# Side-chain replacements in a nanobody designed against a chorismate–pyruvate lyase family protein

The target was a chorismate–pyruvate lyase family protein from *Catenovulum sediminis*, possibly a single domain of it, and the binder was a 123-residue nanobody.

Target sequence: MTFPVGDSANWQPKIDAPEIVLDWLLDPASLTAKLKSMYCNFSVQVLGQCWLTDHNKITNSVFSCSEYLVREVLLICNQQAMVYAHTCIPKTSLTQENLFLTELGTQPLGEALFARPDMRRTNIELAIIPDTSRIYKFASQLSSEGNLQSKQLYGRRSIFELNQSPLSVAEIFLPTSPLYNR

Starting nanobody: QVQLVESGGGLVQAGGSLRLSCAASGRTFSNDVMAWFRQAPGKEREFVAAVLGGDLTVYADSVKGRFTISRDNAKNTVFLQMNSLKPEDTAVYYCAAVRNFERVRDRDEYDYWGQGTQVTVSS

The two are predicted to dock like this:
């Protein structure tokens, strides 16, 4: 799979999903903190971080900016990829105070965001990830079985603000994620 | 075949100015991070400045306010305007480029490098 994978999905205020799934998707707390509390080993694998000069079908940006910093990671818990995260930061949001976003390395973005007292989550949207999408195909390639047997995947996309400068974070829960367990 | 070629170095008195240029060829670099690094004798190569896109800039603390990085995407060229030069700015200056990076200031991120141009600031 060529990077970026993208965050292109049918993002909506509401979706039809089991209550257990909705509880995970709508949880306002830091996902990073939640996963760290549940698992002994947590790490971030950076799939890519690059500058994009145009909007395309791979990245479905909510912003009217022509230039973005895009960061894609896997959240790894106990050696299993649990979440694919796609962060989109418009150029106008990379103010002097926010340039640390170009220096994260393997630091979890959620950890950096929730440490900021000026951070707000201003919107959250949900999606059912269709099995024909780039995201679903990527998730299938990560599976030890090589396919997902048409299992339904879910994601959320949050808009965060740092001192009134917005960025988006899409989080797609991979099949190993606990929200799919009973 | 990608090449980065620096020019504009030389000898200058303290307090003076120089403008460095880096001509990029072999492909378009408009989506790349373009950066300047420098290496003084006996020291490691250190970050000076970077430009992302057309005008988003990052500077080392030691040069902020004195140096200005800019780029002309139509000419595939990046510039470093160096004002209020100090003897401590004496170094070989290198142009560098990368598309996919984790830390913009980290020299190990950069895929392409020029051969360097000498800047000497006399007191």

The site combined a β-sheet surface of the target (Val46, Gln49, Trp51, Leu69) with a helix and loop running from Lys91 to Gly105. At the start, the nanobody's CDR2 loop lay against target Trp51, Lys91, Leu94 and Leu99, while CDR3 formed backbone hydrogen bonds with target Gln49, Thr102 and Glu103.

All structures and binding effects described here were computed, not measured. Nanobody residues are numbered sequentially, without an antibody numbering scheme. Each variant was built from and compared with the working design, the best obtained up to that point.

## 1. V58T and N100H

Predicted affinity rose with V58T in CDR2 and N100H in CDR3. Binder Val58 had rested against target Leu99, which Thr58 only grazed. Binder His100 exchanged the asparagine's hydrogen bond to the target Gln49 backbone for packing against target Phe3 and Cys50, and binder Phe101 gained contact with target Thr102. A flat imidazole ring plausibly suits those nonpolar neighbours, although the two replacements were not tested separately. This variant became the working design.

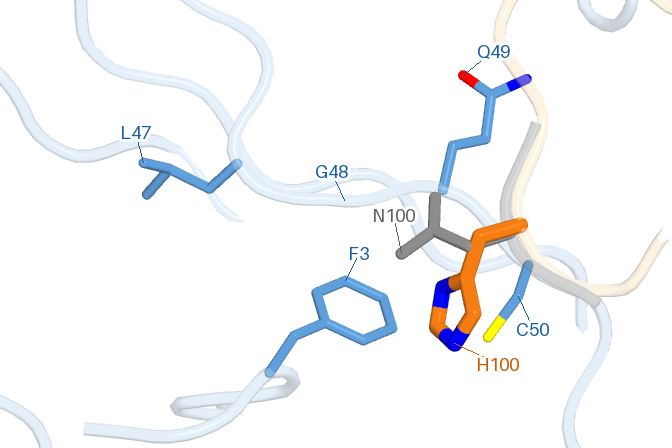
N100H, with the old side chain in gray, the new one in orange, and target residues including Phe3, Gln49 and Cys50 in blue. Here and below, any dashes link polar atoms that lie close in one sampled model; the text goes by what most predictions agree on, which may be fewer bonds.

## 2. H100A

H100A was inferior by the score, and His100 was retained. Alanine gave up the ring's packing against target Phe3 and Cys50, remaining only at the fringe of target Gln49 and Cys50. Elsewhere, binder Val104 gained contact with target Thr102 and binder Leu56 lost target Leu99. The result suggested that the ring contributed useful contact that a methyl group could not supply.

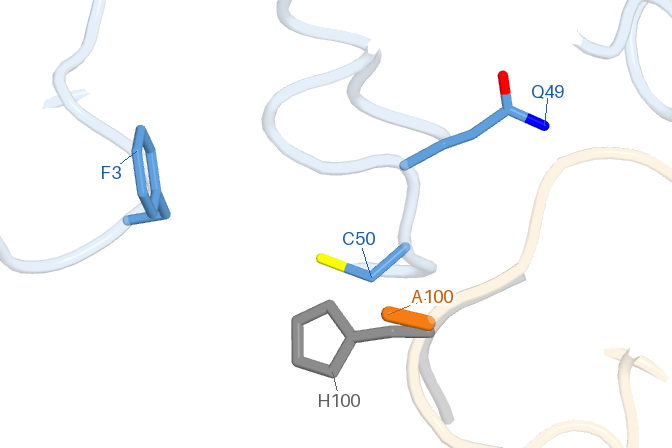
H100A beside target Phe3, Gln49 and Cys50.

## 3. G53E

The CDR2 replacement G53E was expected to reduce affinity greatly and was discarded. Binder Gly53 had made marginal contact with target Trp51, Glu67 and Lys91, and the glutamate variant could not be placed reliably on the target. Crowding, repulsion from target Glu67 or the loss of glycine's backbone flexibility could each have contributed.

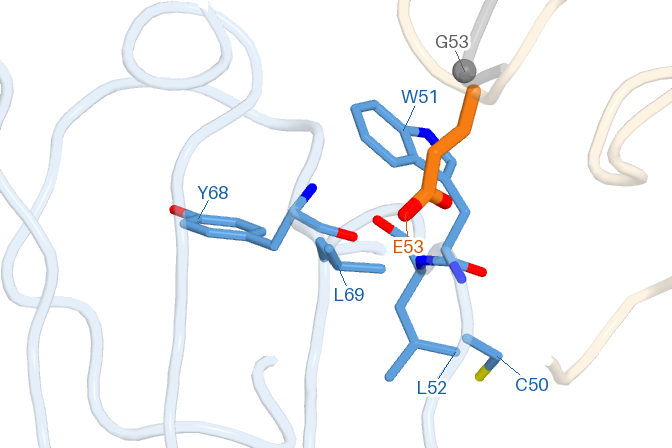
G53E laid onto the earlier design's pose, near target Cys50, Trp51 and Leu69.

## 4. E102I and V104P

With E102I and V104P in CDR3, the nanobody was far less likely to bind, by the model. Binder Glu102 had lain against target Val46 and Gly105, pairing with the Gly105 backbone, and binder Val104 had hydrogen-bonded through its backbone to target Thr102 and Glu103. No dependable binding arrangement emerged for the variant. Proline lacks a backbone NH and may have disrupted this pairing, but its effect could not be separated from that of isoleucine. Neither was kept.

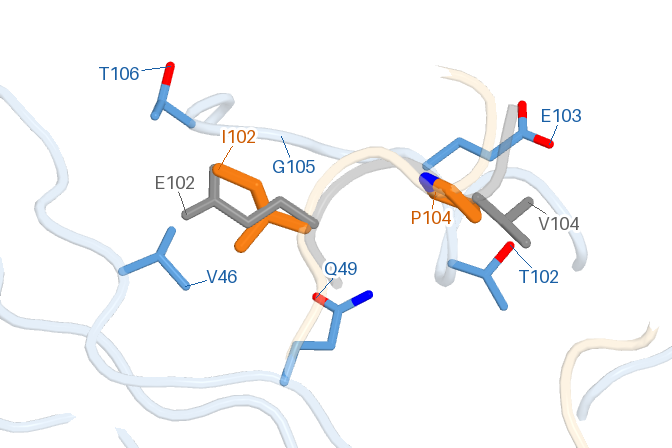
E102I and V104P with target Val46, Thr102, Glu103 and Gly105.

## 5. L52T

Predicted affinity fell sharply with L52T in CDR2, so leucine stayed. In the working design, binder Leu52 only brushed target Thr102, and the threonine variant had no well-defined position on the target. So faint a contact did not explain the loss. A shorter, polar, β-branched side chain may have supported the loop less well.

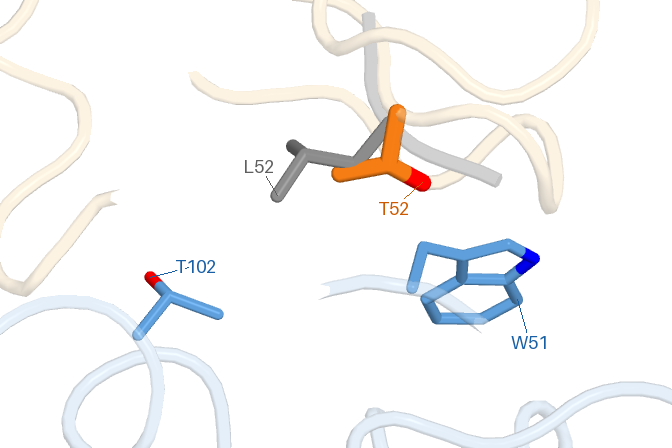
L52T overlaid on the earlier design's pose, with target Trp51 and Thr102.

## 6. L52F

L52F was superior by the score and entered the working design. Where leucine had scarcely reached target Thr102, phenylalanine packed against both Thr102 and target Trp51. Binder Leu56 gained contact with target Lys91 while losing Leu99, and binder Val104 settled against target Thr102. Together with the threonine result, this suggested a space that favored a large hydrophobic side chain.

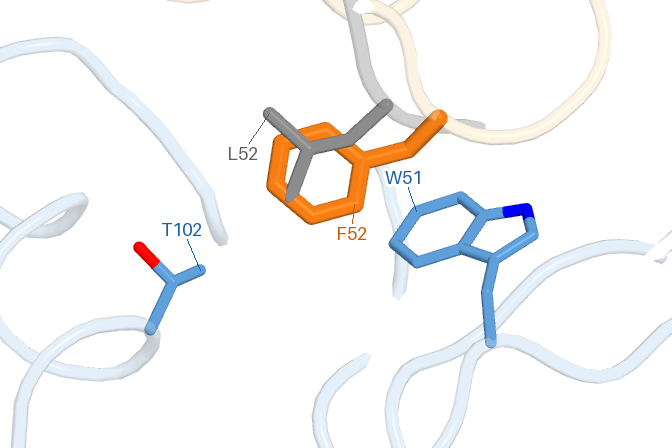
L52F next to target Trp51 and Thr102.

## 7. R103H

R103H in CDR3 was expected to reduce affinity substantially and was not adopted. Binder Arg103 had lain along target Glu103 and Gly105 and hydrogen-bonded to the Glu103 backbone. The histidine variant's placement was uncertain. A short, mostly neutral ring probably could not reproduce arginine's reach and hydrogen bonding.

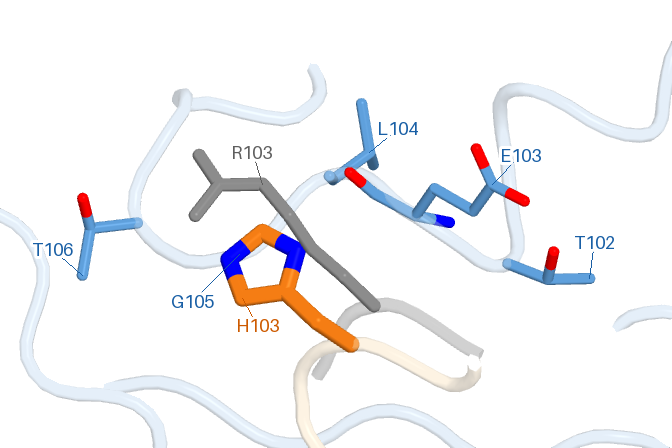
R103H alongside target residues Thr102 to Thr106.

## 8. F101L and E102L

The CDR3 pair F101L and E102L was far inferior by the score and was dropped. Binder Phe101 had paired with the target Gln49 backbone and packed against target Gln49, Leu69 and Thr102. Binder Glu102 had contacted target Val46 and paired with the backbone of target Leu104 and Gly105. The variant yielded no trustworthy complex. Removing a ring that bridged the sheet and helix was a plausible cause, but either leucine could have been responsible.

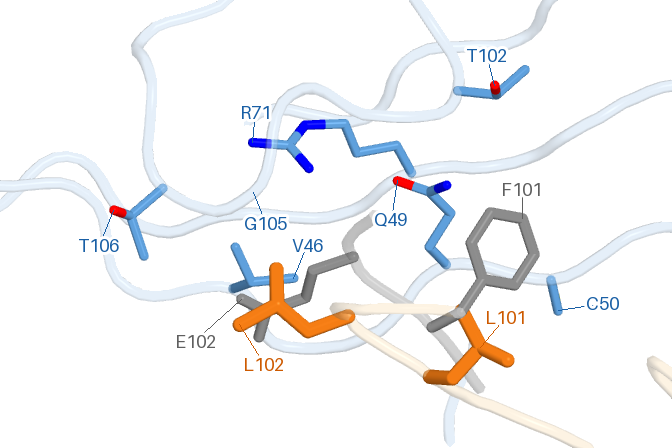
F101L and E102L with target Val46, Gln49, Thr102 and Gly105.

## 9. R103I

R103I made binding much less likely, by the model, and arginine remained. The variant could not be positioned with confidence. Isoleucine's side chain cannot hydrogen-bond to the target Glu103 backbone, and its branched shape may fit poorly along target Glu103 and Gly105. As with histidine, the result pointed to a need for a long hydrogen-bond donor.

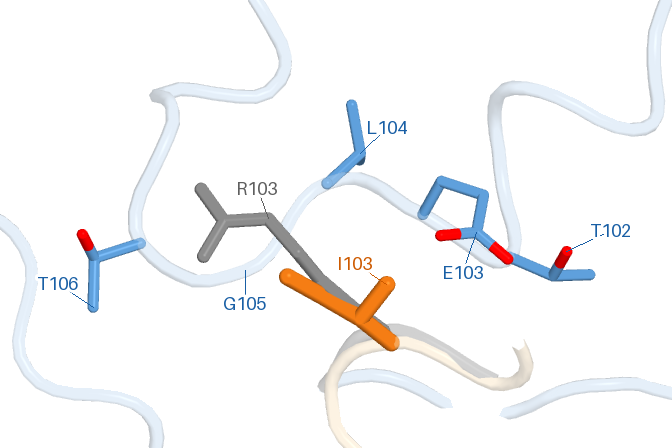
R103I superimposed on the earlier design's pose, beside target Glu103, Leu104 and Gly105.

## 10. L56R

A large fall in predicted affinity followed L56R in CDR2, which was rejected. Binder Leu56 had nestled among target Trp51, Lys91 and Leu94. Arginine kept contact with Lys91 and added a hydrogen bond to its backbone, but lost Trp51 and Leu94. The new bond apparently did not make up for the hydrophobic packing, and a positive charge beside the lysine may have added to the cost.

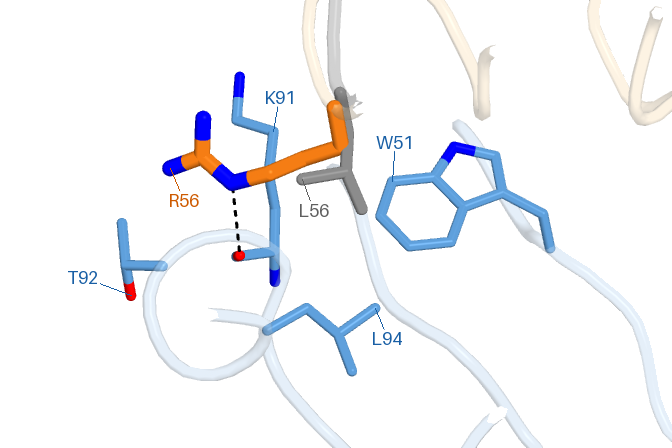
L56R with target Trp51, Lys91 and Leu94.

## 11. F101M

F101M was expected to reduce affinity markedly and was set aside. The model found no reliable placement for this variant. Methionine is hydrophobic but flexible, and it presumably could not replace the rigid, flat surface that binder Phe101 presented to target Gln49, Leu69 and Thr102.

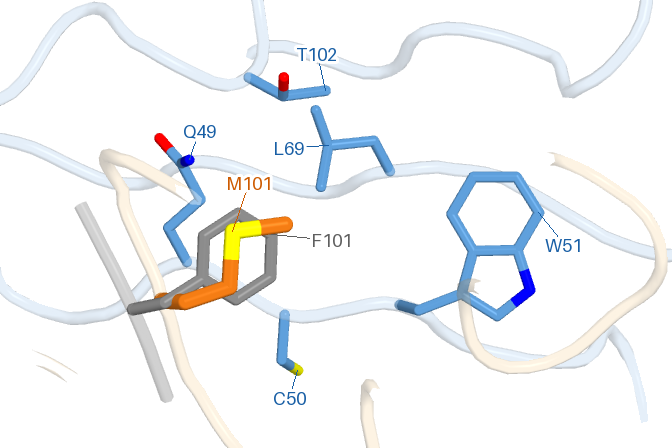
F101M laid onto the earlier design's pose, among target Gln49, Leu69 and Thr102.

## 12. F101Y

Predicted affinity dropped steeply with F101Y, and it was not carried forward. Tyrosine preserved the ring and added only a hydroxyl, yet the variant's position on the target was unresolved. The space between target Gln49, Leu69 and Thr102 may have lacked either room or a hydrogen-bond partner for that group.

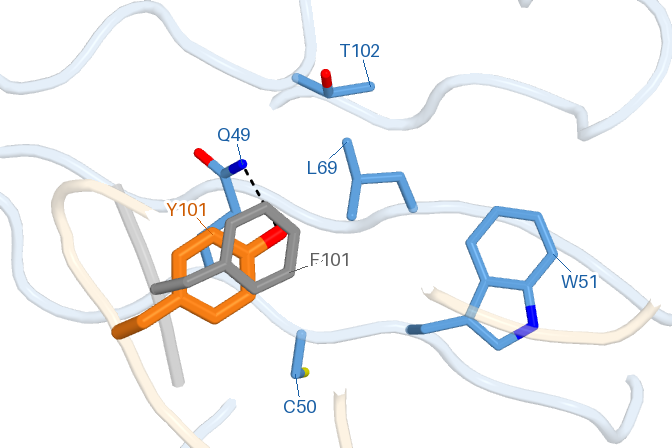
F101Y near target Gln49, Trp51, Leu69 and Thr102.

## 13. F101W

By the score, F101W was far inferior, and Phe101 stayed. Tryptophan preserved the backbone pairing with target Gln49 and the packing against Gln49 and Leu69, and it also reached target Cys50 and Trp51. However, both it and binder Val104 lost their packing against target Thr102. The larger ring seemed to favor the sheet at the expense of the helix. Taken together, the replacements at this position suggested a close match to phenylalanine's size and shape.

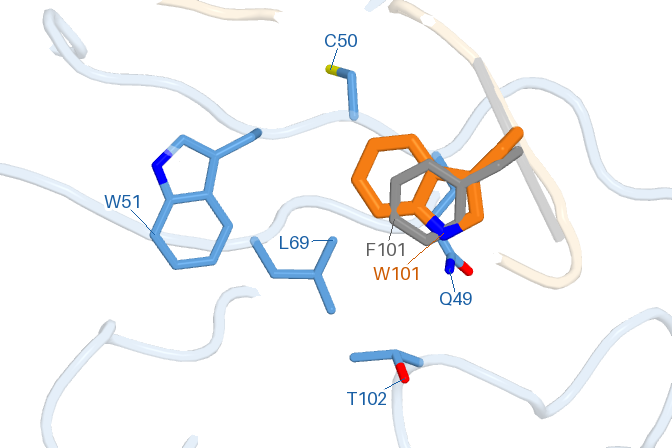
F101W with target Gln49, Cys50, Trp51, Leu69 and Thr102.

## 14. R99V and E102A

Combining R99V and E102A in CDR3 made the nanobody less likely to bind, by the model, and neither was retained. Binder Arg99 had skimmed target residues Gln49 to Leu52, whereas valine skimmed only Gln49 and Cys50. Binder Ala102 kept its packing and backbone bond with target Gly105 but lost target Val46 and the backbone bond to target Leu104. Binder Leu56 also lost contact with target Lys91. Shortening either side chain could have accounted for the decline.

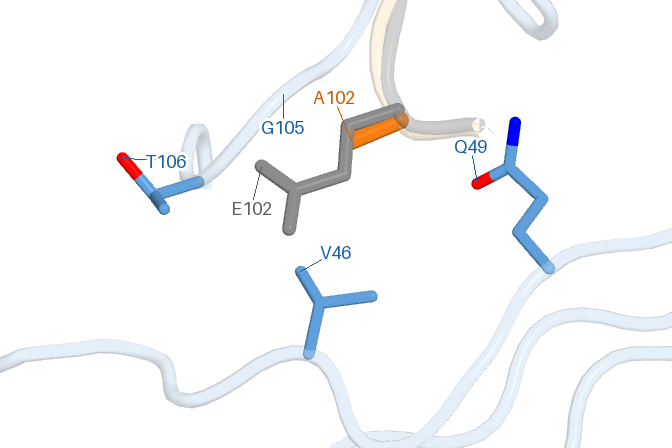
E102A beside target Val46, Gln49, Gly105 and Thr106.

## 15. R103K and V104P

Predicted affinity fell a long way with R103K and V104P, leaving the working design unchanged. Binder Lys103 touched target Gly105 but lost arginine's packing and hydrogen bond with target Glu103. Binder Pro104 rested against target Glu103, without valine's packing against target Thr102 or its backbone bonds to either residue.

Losses spread along CDR3: binder His100 left target Phe3, binder Glu102 no longer packed against target Gly105, and binder Arg105 lost its backbone bond to target Glu103. The pattern was consistent with proline disturbing the loop, although the lysine's share remained unknown.

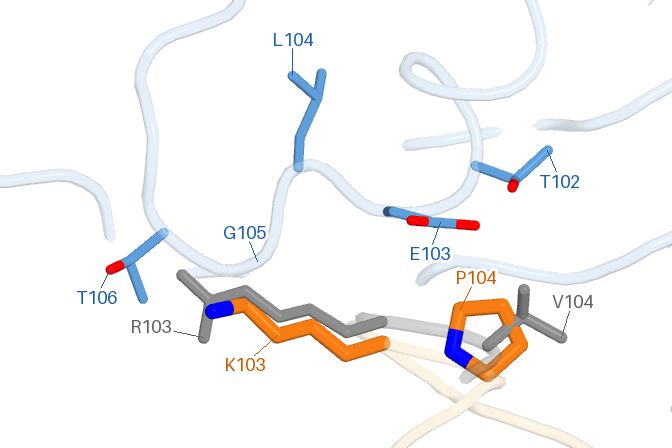
R103K and V104P along target residues Thr102 to Thr106.

## 16. R99W

R99W was expected to reduce affinity and was not kept. Tryptophan packed against target Cys50, in place of arginine's light contacts with target Gln49 to Leu52. The contacts did not explain the decline, though this position may prefer a flexible polar side chain to a hydrophobic one.

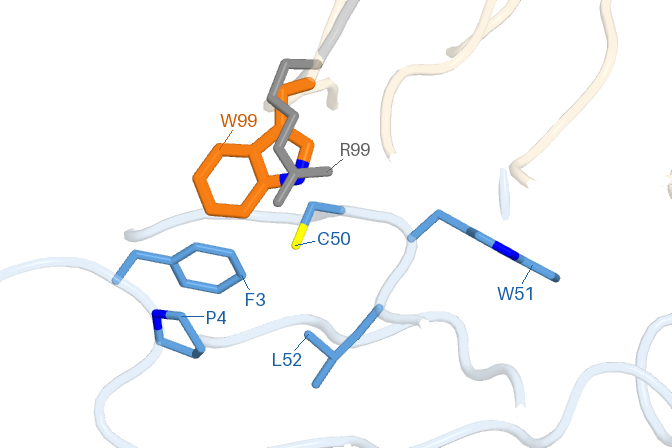
R99W near target Phe3, Cys50, Trp51 and Leu52.

## 17. E102K

E102K was expected to enhance affinity and joined the working design. Like glutamate, binder Lys102 packed against target Val46 and Gly105 and paired with the Gly105 backbone, although the backbone bond to target Leu104 was lost. Binder Arg99 gained packing against target Cys50, and binder His100 gained a hydrogen bond to the target Gln49 backbone. Lysine formed no salt bridge, so the benefit may have come from a better-seated CDR3 that still had a long, unbranched side chain against Val46.

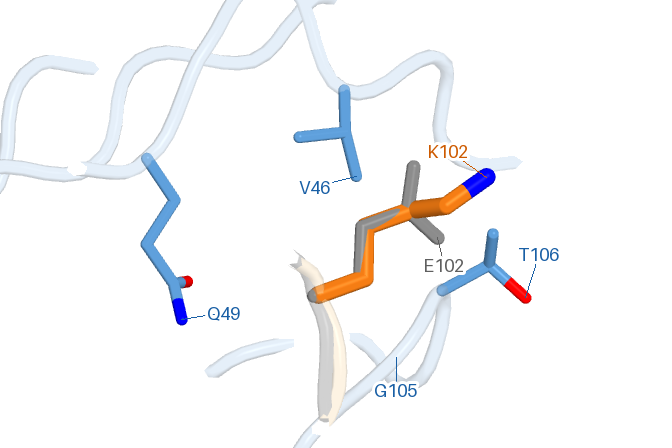
E102K with target Val46, Gln49, Gly105 and Thr106.

## 18. D55N and L56Y

The variant carrying D55N and L56Y in CDR2 was much less likely to bind, by the model, and was discarded. Binder Asp55 had formed a salt bridge with target Lys91 while lying near the like-charged target Glu67, and binder Leu56 had packed against target Trp51, Lys91 and Leu94. No credible placement was obtained. Asparagine would remove the salt bridge along with the repulsion, and tyrosine might crowd the leucine's niche, but their effects were not separated.

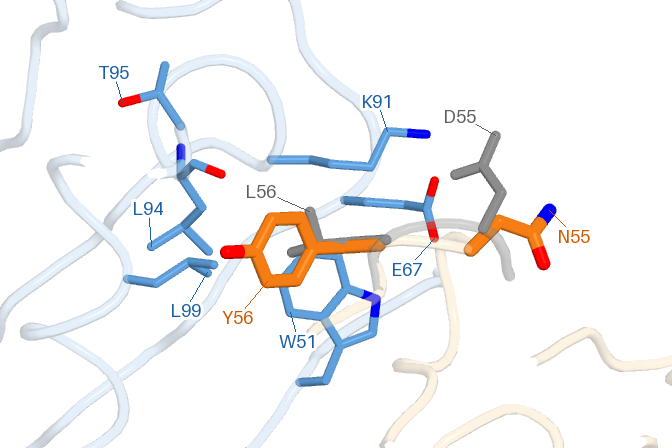
D55N and L56Y overlaid on the earlier design's pose, with target Trp51, Glu67, Lys91 and Leu94.

## Final design and requirements of the site

The best design was variant 17, carrying L52F, V58T, N100H and E102K. It was far superior to the starting nanobody by the score, and its interface was predicted with confidence.

Final nanobody: QVQLVESGGGLVQAGGSLRLSCAASGRTFSNDVMAWFRQAPGKEREFVAAVFGGDLTTYADSVKGRFTISRDNAKNTVFLQMNSLKPEDTAVYYCAAVRHFKRVRDRDEYDYWGQGTQVTVSS

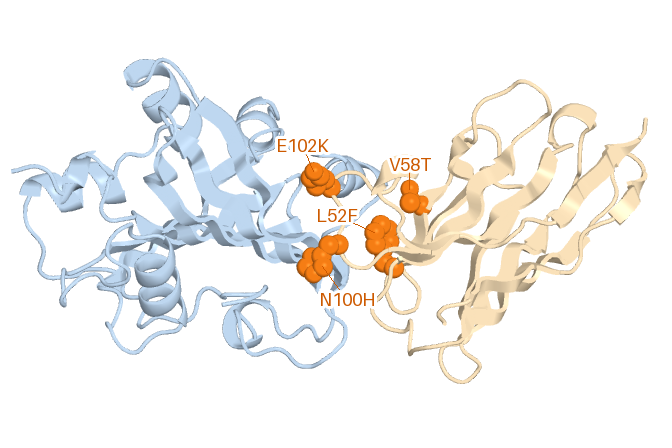
The whole final complex, with the target in pale blue, the binder in pale orange and the side chains that differ from the start as orange spheres.

In CDR3, the predictions favored backbone hydrogen bonds from binder residues 101, 102, 104 and 105 to target Gln49, Gly105, Thr102 and Glu103. The preferred binder side chains were phenylalanine at 101, bridging target Leu69 and Thr102, and histidine at 100, against target Phe3 and Cys50. Long side chains suited the neighbouring positions: lysine at 102 over target Val46, arginine at 103 along target Glu103 to Gly105, and arginine at 99 beside target Cys50 and Trp51.

In CDR2, the predictions favored phenylalanine at 52, against target Trp51 and Thr102, and leucine at 56, among target Trp51, Lys91 and Leu94. They also supported keeping Gly53 and, less certainly, the salt bridge from binder Asp55 to target Lys91.

The predictions argued against replacing binder Phe101 or Arg103, even with similar residues, and against threonine at 52, glutamate at 53, arginine at 56, tryptophan at 99 and alanine at 100. Proline at 104 also appeared unfavorable, though it was tested only in combination. Added contacts did not help predicted affinity when they came at the cost of packing against target Trp51, Leu94 or Thr102.